User: Which surface of this phage tail protein from Aurantimonadaceae does my 93-residue minibinder cover?

Target: MSSFMIATFTPPDNPSPGTTETHEPKVIRADFGDGYTQAAPAGLNSDRAEIEATWEILTPPERDQLVAFFTERGGFAPFYYRFPWHAEARKWTVERWSETLVVGSYHRINATFRESFTLAV

Starting binder: SIEAYYSKFYNPKELKVYYKARKVVAAAGPSPLDQARALYEMILEYLKKPETRKGVRVILLVMLSAYEKASPEDKKKIAEMFEKVAAIEKALQ

Computed backbone of the complex, before any changes:
Amino acid sequence: MSSFMIATFTPPDNPSPGTTETHEPKVIRADFGDGYTQAAPAGLNSDRAEIEATWEILTPPERDQLVAFFTERGGFAPFYYRFPWHAEARKWTVERWSETLVVGSYHRINATFRESFTLAV
Amino acid sequence: SIEAYYSKFYNPKELKVYYKARKVVAAAGPSPLDQARALYEMILEYLKKPETRKGVRVILLVMLSAYEKASPEDKKKIAEMFEKVAAIEKALQ
């Protein structure tokens, strides 16, 4: 069956210092009388990781590589990438990214990675 | 901190380069310009061999920290060093 292959992100280097991972588990809460509260996960895959990734000191070709990949994925198409502190690759989408000319010809790119739980694509 | 990030998330080769760059900064003294000049010389040595070229990224990150602390006048001088490195890297592609 021909499917859209889930691409693998191959950046020119590991993310730079300042990269952070955030979790905000989704929870259903019900309050009862007398201050009792029940809480449960909002569903399967209720904890979606979000990573603010930074690539510092990118040469123009390295910047072009990153921008081309993020542009081709369009913010909706998932891709595999294993961050250095993760045991395995996970699926991500990059919903937004930005770039700054830092010094000389070098660029910085910041990108927001959100974990994807889609079954395909 | 930068040290914590490299210690936790980078491979041993990158960490070794980072510590060497820290020693270069320490030996250069408190002037951001002098620190950047010393790091630039280290970068030039690392660019000579394919096996050390990947370490240049780590040294550039340390040099960026010196750039950010420098006076506006010294920032111009340090930016010239970054541009020279970028030109050499382009030529080595």

Advisor: It covers several loops and the strands beside them. Binder helix 1 lies against the target loop around Pro17 and reaches Trp85. Helix 4 crosses target Glu56 and Ile57, near the acidic Asp13 and Glu62, while helix 5 meets the target from Val103 to Tyr106. All structures and binding effects here are computed and would need experiments to confirm them.

User: Take the starting binder as the reference. With Phe9His, would you expect a stronger or weaker binder?

Advisor: Neither; predicted binding is comparable, so the reference stays. In helix 1, Phe9 rests against target Trp85. Histidine keeps that contact and also reaches target Pro84, suggesting that either flat ring can serve here.

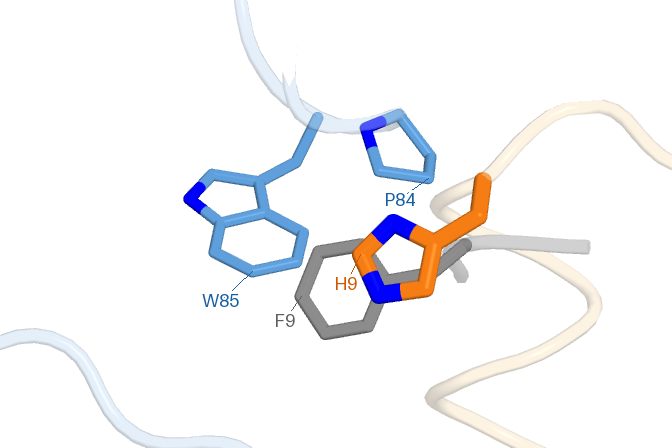
Phe9His, with the old side chain in gray, the new one in orange, and target Pro84 and Trp85 in blue. Only one of the repeated predictions is pictured each time, with dashes for its possible hydrogen bonds; the text counts only contacts that most of the models share.

User: Which direction does affinity move with Phe9Asn and Arg57Ile?

Advisor: Sharply downward, by prediction. Arg57, in helix 4, forms salt bridges with target Asp13 and Glu62 and hydrogen-bonds to the target's Ile57 backbone. An isoleucine side chain can do neither, and asparagine lacks the ring that meets target Trp85. The variant cannot be placed reliably on the target, so its contacts are unknown, and either substitution could be responsible.

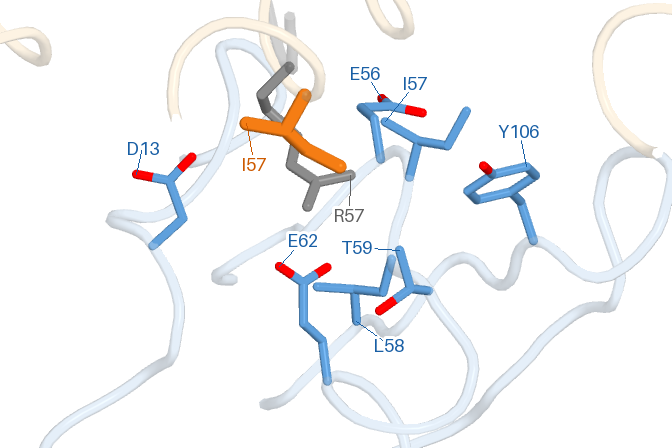
Arg57Ile, with target residues including Asp13, Ile57 and Glu62.

User: What happens to binding with Glu14Gln and Leu61Lys?

Advisor: It is predicted to improve greatly, and this variant becomes the reference. In helix 2, glutamine removes a negative charge close to target Asp13. In helix 4, Leu61 simply leans on target Glu56, whereas lysine forms a salt bridge with target Asp13, hydrogen-bonds to Ser16 and touches Ile57. Both changes plausibly suit this acidic patch, though their shares cannot be separated. Binder Tyr5 also shifts its hydrogen bonding to the backbone of target Gly18.

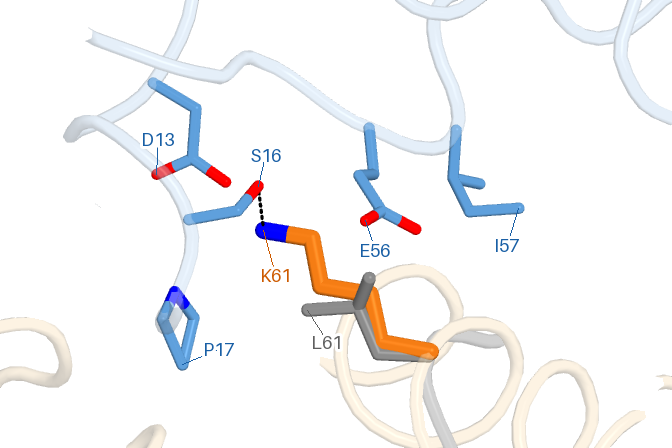
Leu61Lys, with target Asp13, Ser16, Pro17, Glu56 and Ile57.

User: Does the Gln14Phe variant enhance binding?

Advisor: No, it greatly reduces predicted binding. Gln14 grazes target Asp13, while phenylalanine finds no lasting partner. Binder Tyr5 and Phe9 also lose contacts along the target's Ser16 to Gly18 stretch, so the bulky ring may disturb how helix 1 sits.

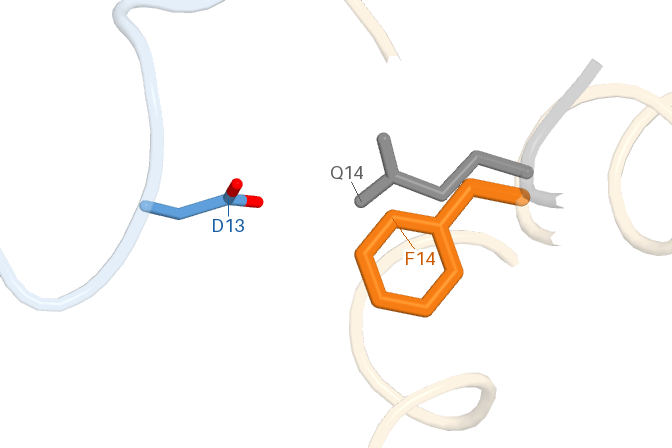
Gln14Phe, with target Asp13.

User: What's the binding verdict on Tyr5Arg?

Advisor: Unfavorable: weaker computed binding. Tyr5, in helix 1, lies against target Pro17 and hydrogen-bonds to the Gly18 backbone. Arginine holds neither contact, and binder Lys61 loses its hydrogen bond to target Ser16. An aromatic ring probably fits against proline better than a flexible, charged chain does.

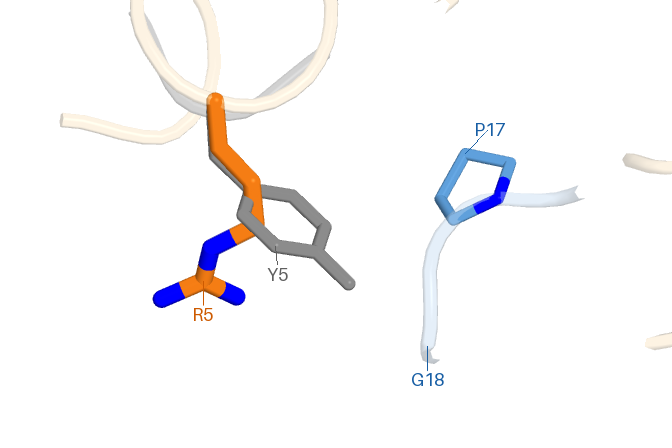
Tyr5Arg, with target Pro17 and Gly18.

User: Would Lys84Arg make a stronger or weaker binder?

Advisor: Neither; the prediction is about the same, and the substitution is not kept. This helix 5 position makes no persistent target contact with either side chain, and the charge is unchanged.

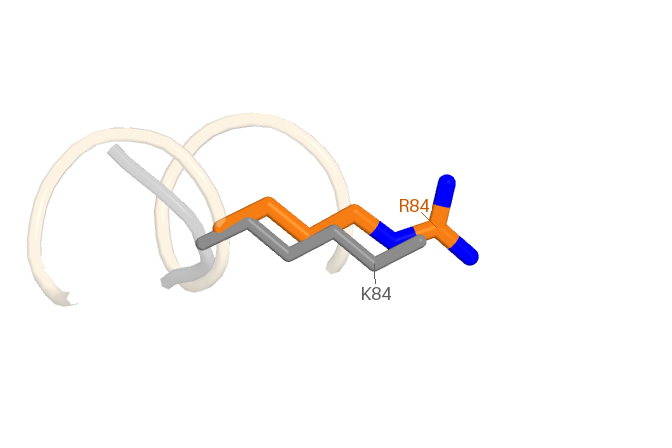
Lys84Arg, with no target residue close enough to draw.

User: Which way does affinity move with Gln14His?

Advisor: Steeply downward in the prediction. The light contact with target Asp13 disappears, as does the hydrogen bond from binder Lys61 to target Ser16. Histidine is polar yet fares poorly, like phenylalanine, which suggests that this position prefers a flexible, neutral amide to a ring.

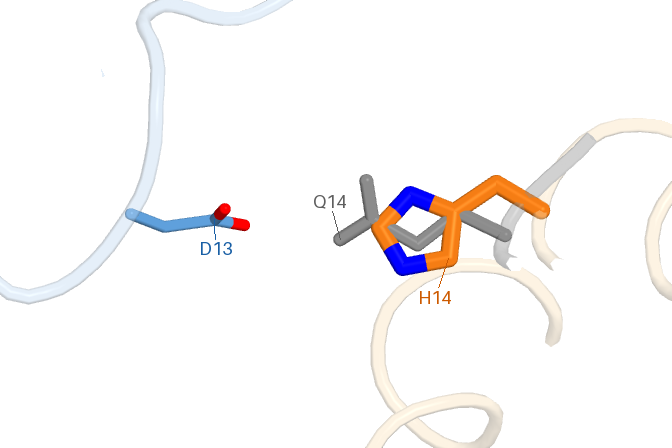
Gln14His, with target Asp13.

User: What happens if we go with Leu64Ala?

Advisor: Modelled binding improves, making this the reference. Leu64, in helix 4, sits against target Ile57 and Val102, whereas alanine only brushes Glu56 and Ile57. Binder Tyr67 gains contact with target Leu101, while binder Phe9 loses a backbone hydrogen bond to target Asn14. The smaller side chain may let the helix settle differently, but the contacts do not clearly explain the gain.

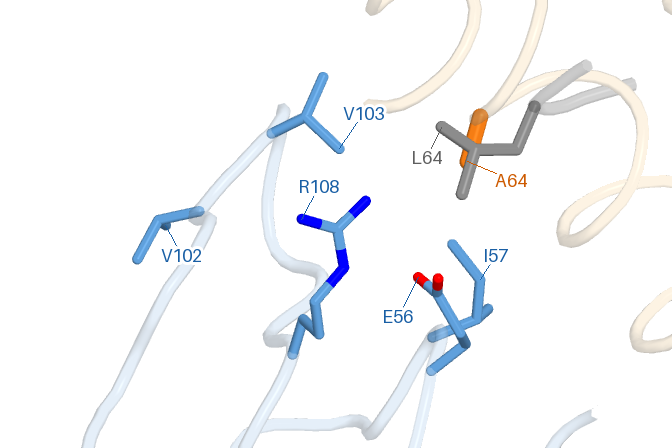
Leu64Ala, with target residues including Glu56, Ile57 and Val102.

User: Does combining Lys8Asn, Tyr67Ala and Phe82Leu enhance binding?

Advisor: No, expected binding is much weaker. Asn8 still touches target Trp85, and Leu82, in helix 5, still meets target Val103 and Tyr106. Ala67, in helix 4, keeps target Val103 but loses Leu101. Elsewhere, binder Lys61 no longer rests on the target strand, and binder Ala86 loses its backbone hydrogen bond to target Tyr106. Shrinking these side chains together may loosen the fit, though no single cause is isolated.

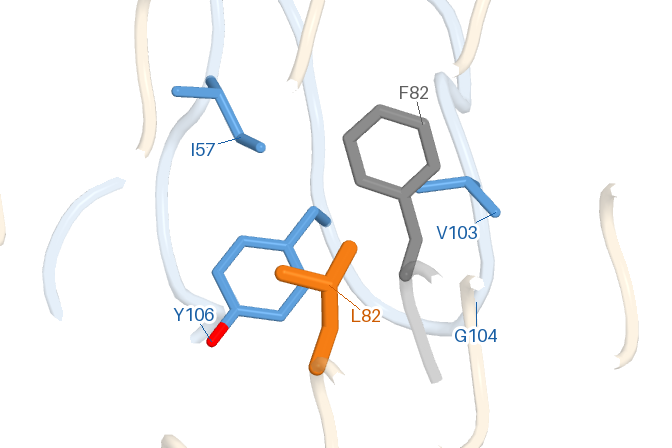
Phe82Leu, with target Ile57, Val103, Gly104 and Tyr106.

User: What's the verdict on Ala64Leu, Phe82Met and Glu89Gln?

Advisor: Favorable: stronger predicted binding, and all three enter the reference. The restored Leu64 nestles against target Glu56, Ile57 and Leu101. In helix 5, Met82 keeps the contacts with target Val103 and Tyr106, and Gln89 keeps the hydrogen bond to Tyr106. Target Asp13 loses its salt bridge with binder Lys61 but gains a hydrogen bond from binder Gln14, and binder Phe9 regains its bond to target Asn14.

Only Met82 and Gln89 distinguish this variant from the reference before Leu64Ala, so that pair appears helpful, perhaps through more adaptable packing or less negative charge.

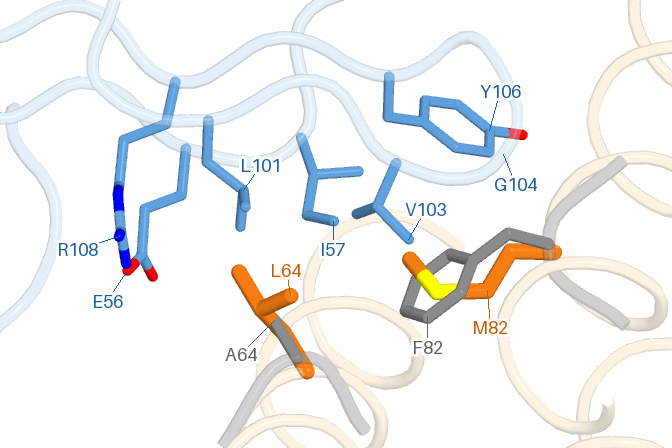
Phe82Met and Ala64Leu, with target residues including Glu56, Ile57, Leu101, Val103 and Tyr106.

User: With Phe9Leu, Arg57Tyr and Glu83Lys, would you call the binder stronger or weaker?

Advisor: Far weaker, as modelled. In the reference, Phe9 touches target Ser16, Pro17, Thr19 and Trp85, Arg57 pairs with target Asp13 and Glu62, and Glu83 in helix 5 meets target Gly104. No dependable bound arrangement emerges for the variant. Losing arginine's charge is a plausible cause, but the lost ring at 9 and reversed charge at 83 may also matter.

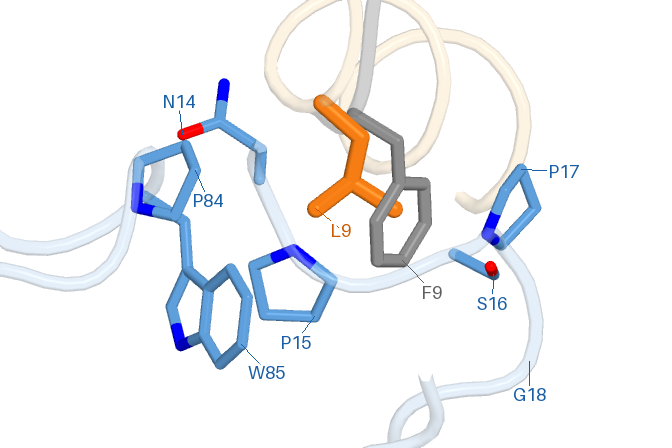
Phe9Leu, with target residues including Asn14, Ser16, Pro17 and Trp85.

User: Where does affinity go with Arg57His and Glu83Asp?

Advisor: Far downward, according to the prediction. His57 hydrogen-bonds to target Asp13 and the Ile57 backbone, but arginine's salt bridges are gone. Asp83 hydrogen-bonds to the backbone of target Gly104, which glutamate only touches. Histidine is shorter than arginine and mostly neutral, so it probably serves the acidic patch poorly, although its effect is not isolated.

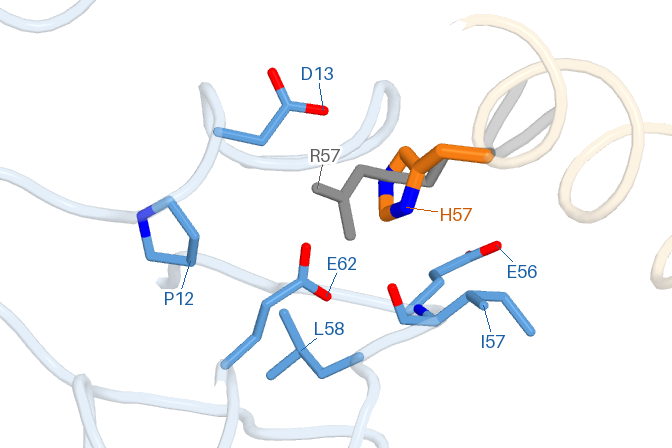
Arg57His, with target residues including Asp13, Ile57 and Glu62.

User: What happens to binding with Tyr10Val, Leu64His and Ala86Trp?

Advisor: It is predicted to weaken. In the loop after helix 1, Val10 loses tyrosine's contact with target Pro17. His64 keeps target Ile57 but trades Glu56 and Leu101 for Val102 and Val103. Trp86, in helix 5, retains target Tyr106 and extends to Thr59, Pro60 and Pro61. That added surface apparently cannot offset the other changes, which include helix 1 losing contacts with target Asn14, Pro17 and Gly18.

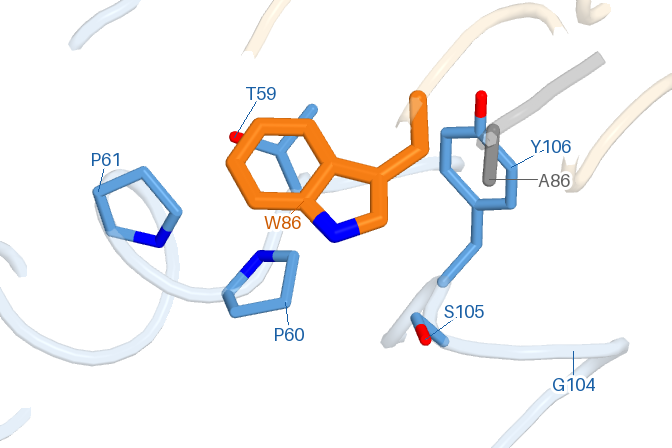
Ala86Trp, with target residues including Thr59, Pro60, Pro61 and Tyr106.

User: Does the variant with Tyr5Asp, Lys61Tyr and Leu64Phe enhance binding?

Advisor: No, computed binding falls a long way. Asp5 loses the hydrogen bond to target Gly18. Tyr61 lies against target Pro17 and Glu56 without lysine's charge or its bond to Ser16. Phe64 shifts toward target Val102 and Val103, and the salt bridge between binder Glu68 and target Arg108 disappears. Lost polar contacts and extra bulk on helix 4 could both contribute.

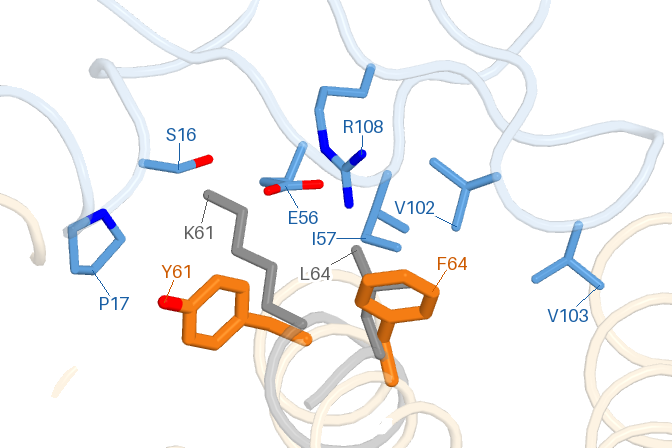
Leu64Phe and Lys61Tyr, with target residues including Ser16, Pro17, Glu56, Ile57 and Val103.

User: What's the binding verdict on Tyr5Asn, Tyr6Trp and Arg57Tyr?

Advisor: Strongly unfavorable: much weaker predicted binding. Asn5 loses hold of target Gly18, while Trp6 preserves the contact with target Pro17. Tyr57 hydrogen-bonds to target Ser16 and the Asn14 backbone but forms no salt bridges, and binder Lys61 loses its own bond to Ser16. Neutral hydrogen bonds again seem a poor replacement for arginine's charge pairing, though the helix 1 changes may share the blame.

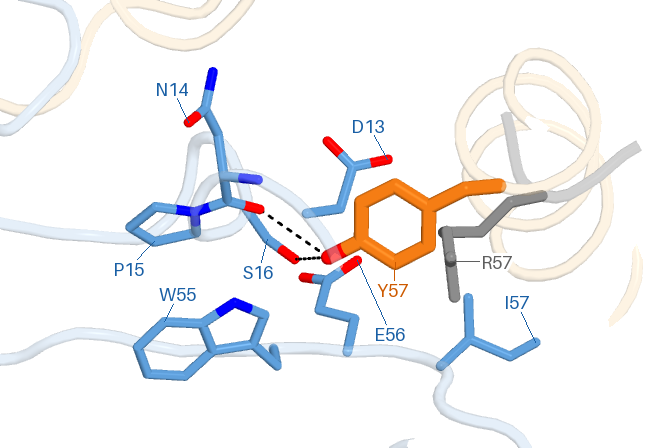
Arg57Tyr, with target residues including Asp13, Asn14, Ser16 and Ile57.

User: Would Lys8Ser with Tyr10Trp give a stronger or weaker binder?

Advisor: A much weaker one, by prediction. Lys8, in helix 1, lies along target Trp85, whereas the short serine only skims Pro84. Trp10 still meets target Pro17, but binder Leu64 loses target Glu56 and Leu101. Losing the Trp85 contact or accommodating a larger ring may shift the binder; the contacts do not settle which.

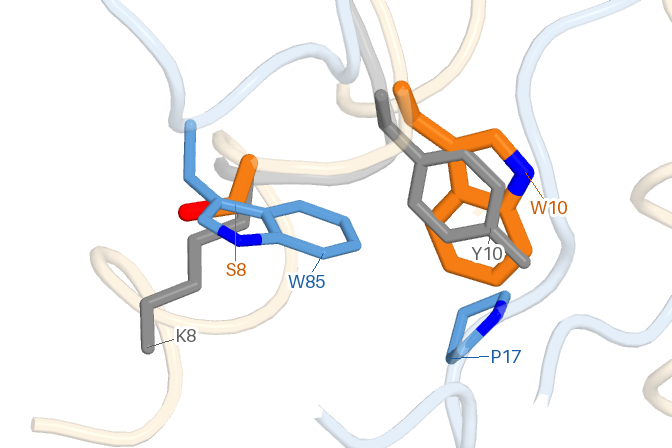
Lys8Ser and Tyr10Trp, with target Pro17 and Trp85.

User: Which design comes out best overall?

Advisor: The reference carrying Glu14Gln, Leu61Lys, Phe82Met and Glu89Gln, with position 64 back at leucine. It is predicted to bind far better than the starting binder, and its interface is modelled with confidence.

Its sequence: SIEAYYSKFYNPKQLKVYYKARKVVAAAGPSPLDQARALYEMILEYLKKPETRKGVRVILKVMLSAYEKASPEDKKKIAEMMEKVAAIQKALQ

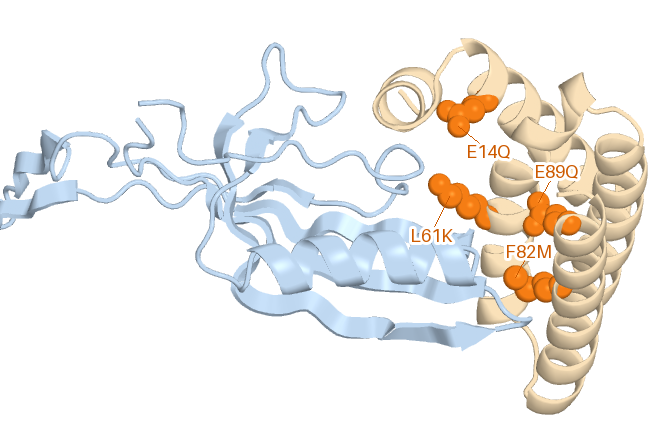
The whole final complex, with the target in pale blue, the binder in pale orange and the side chains that differ from the start as orange spheres.

User: What does this target want from a binder?

Advisor: At the target's acidic patch of Asp13, Glu56 and Glu62, the predictions favor long, positive side chains at binder positions 57 and 61, with a neutral amide at 14. Every variant lacking Arg57 fares far worse, although each carries other substitutions too.

Around target Pro17, they favor aromatic binder residues: Tyr5, Tyr6, Phe9 and Tyr10, with Lys8 and Phe9 reaching target Trp85. Histidine at 9 is tolerated in the starting binder.

Across target Ile57, Leu101, Val103 and Tyr106, they favor largely nonpolar packing from binder Leu60, Leu64, Tyr67, Met82 and Ala86, though alanine also serves at 64. Binder Gln89 adds a hydrogen bond to target Tyr106, and binder Glu68 a salt bridge to target Arg108.

The predictions argue most directly against phenylalanine or histidine at binder position 14 and arginine at 5. Less certainly, because the evidence comes from combined substitutions, they discourage negative charge beside target Asp13, rings at binder positions 57, 61 and 64, and trimming several packing side chains at once.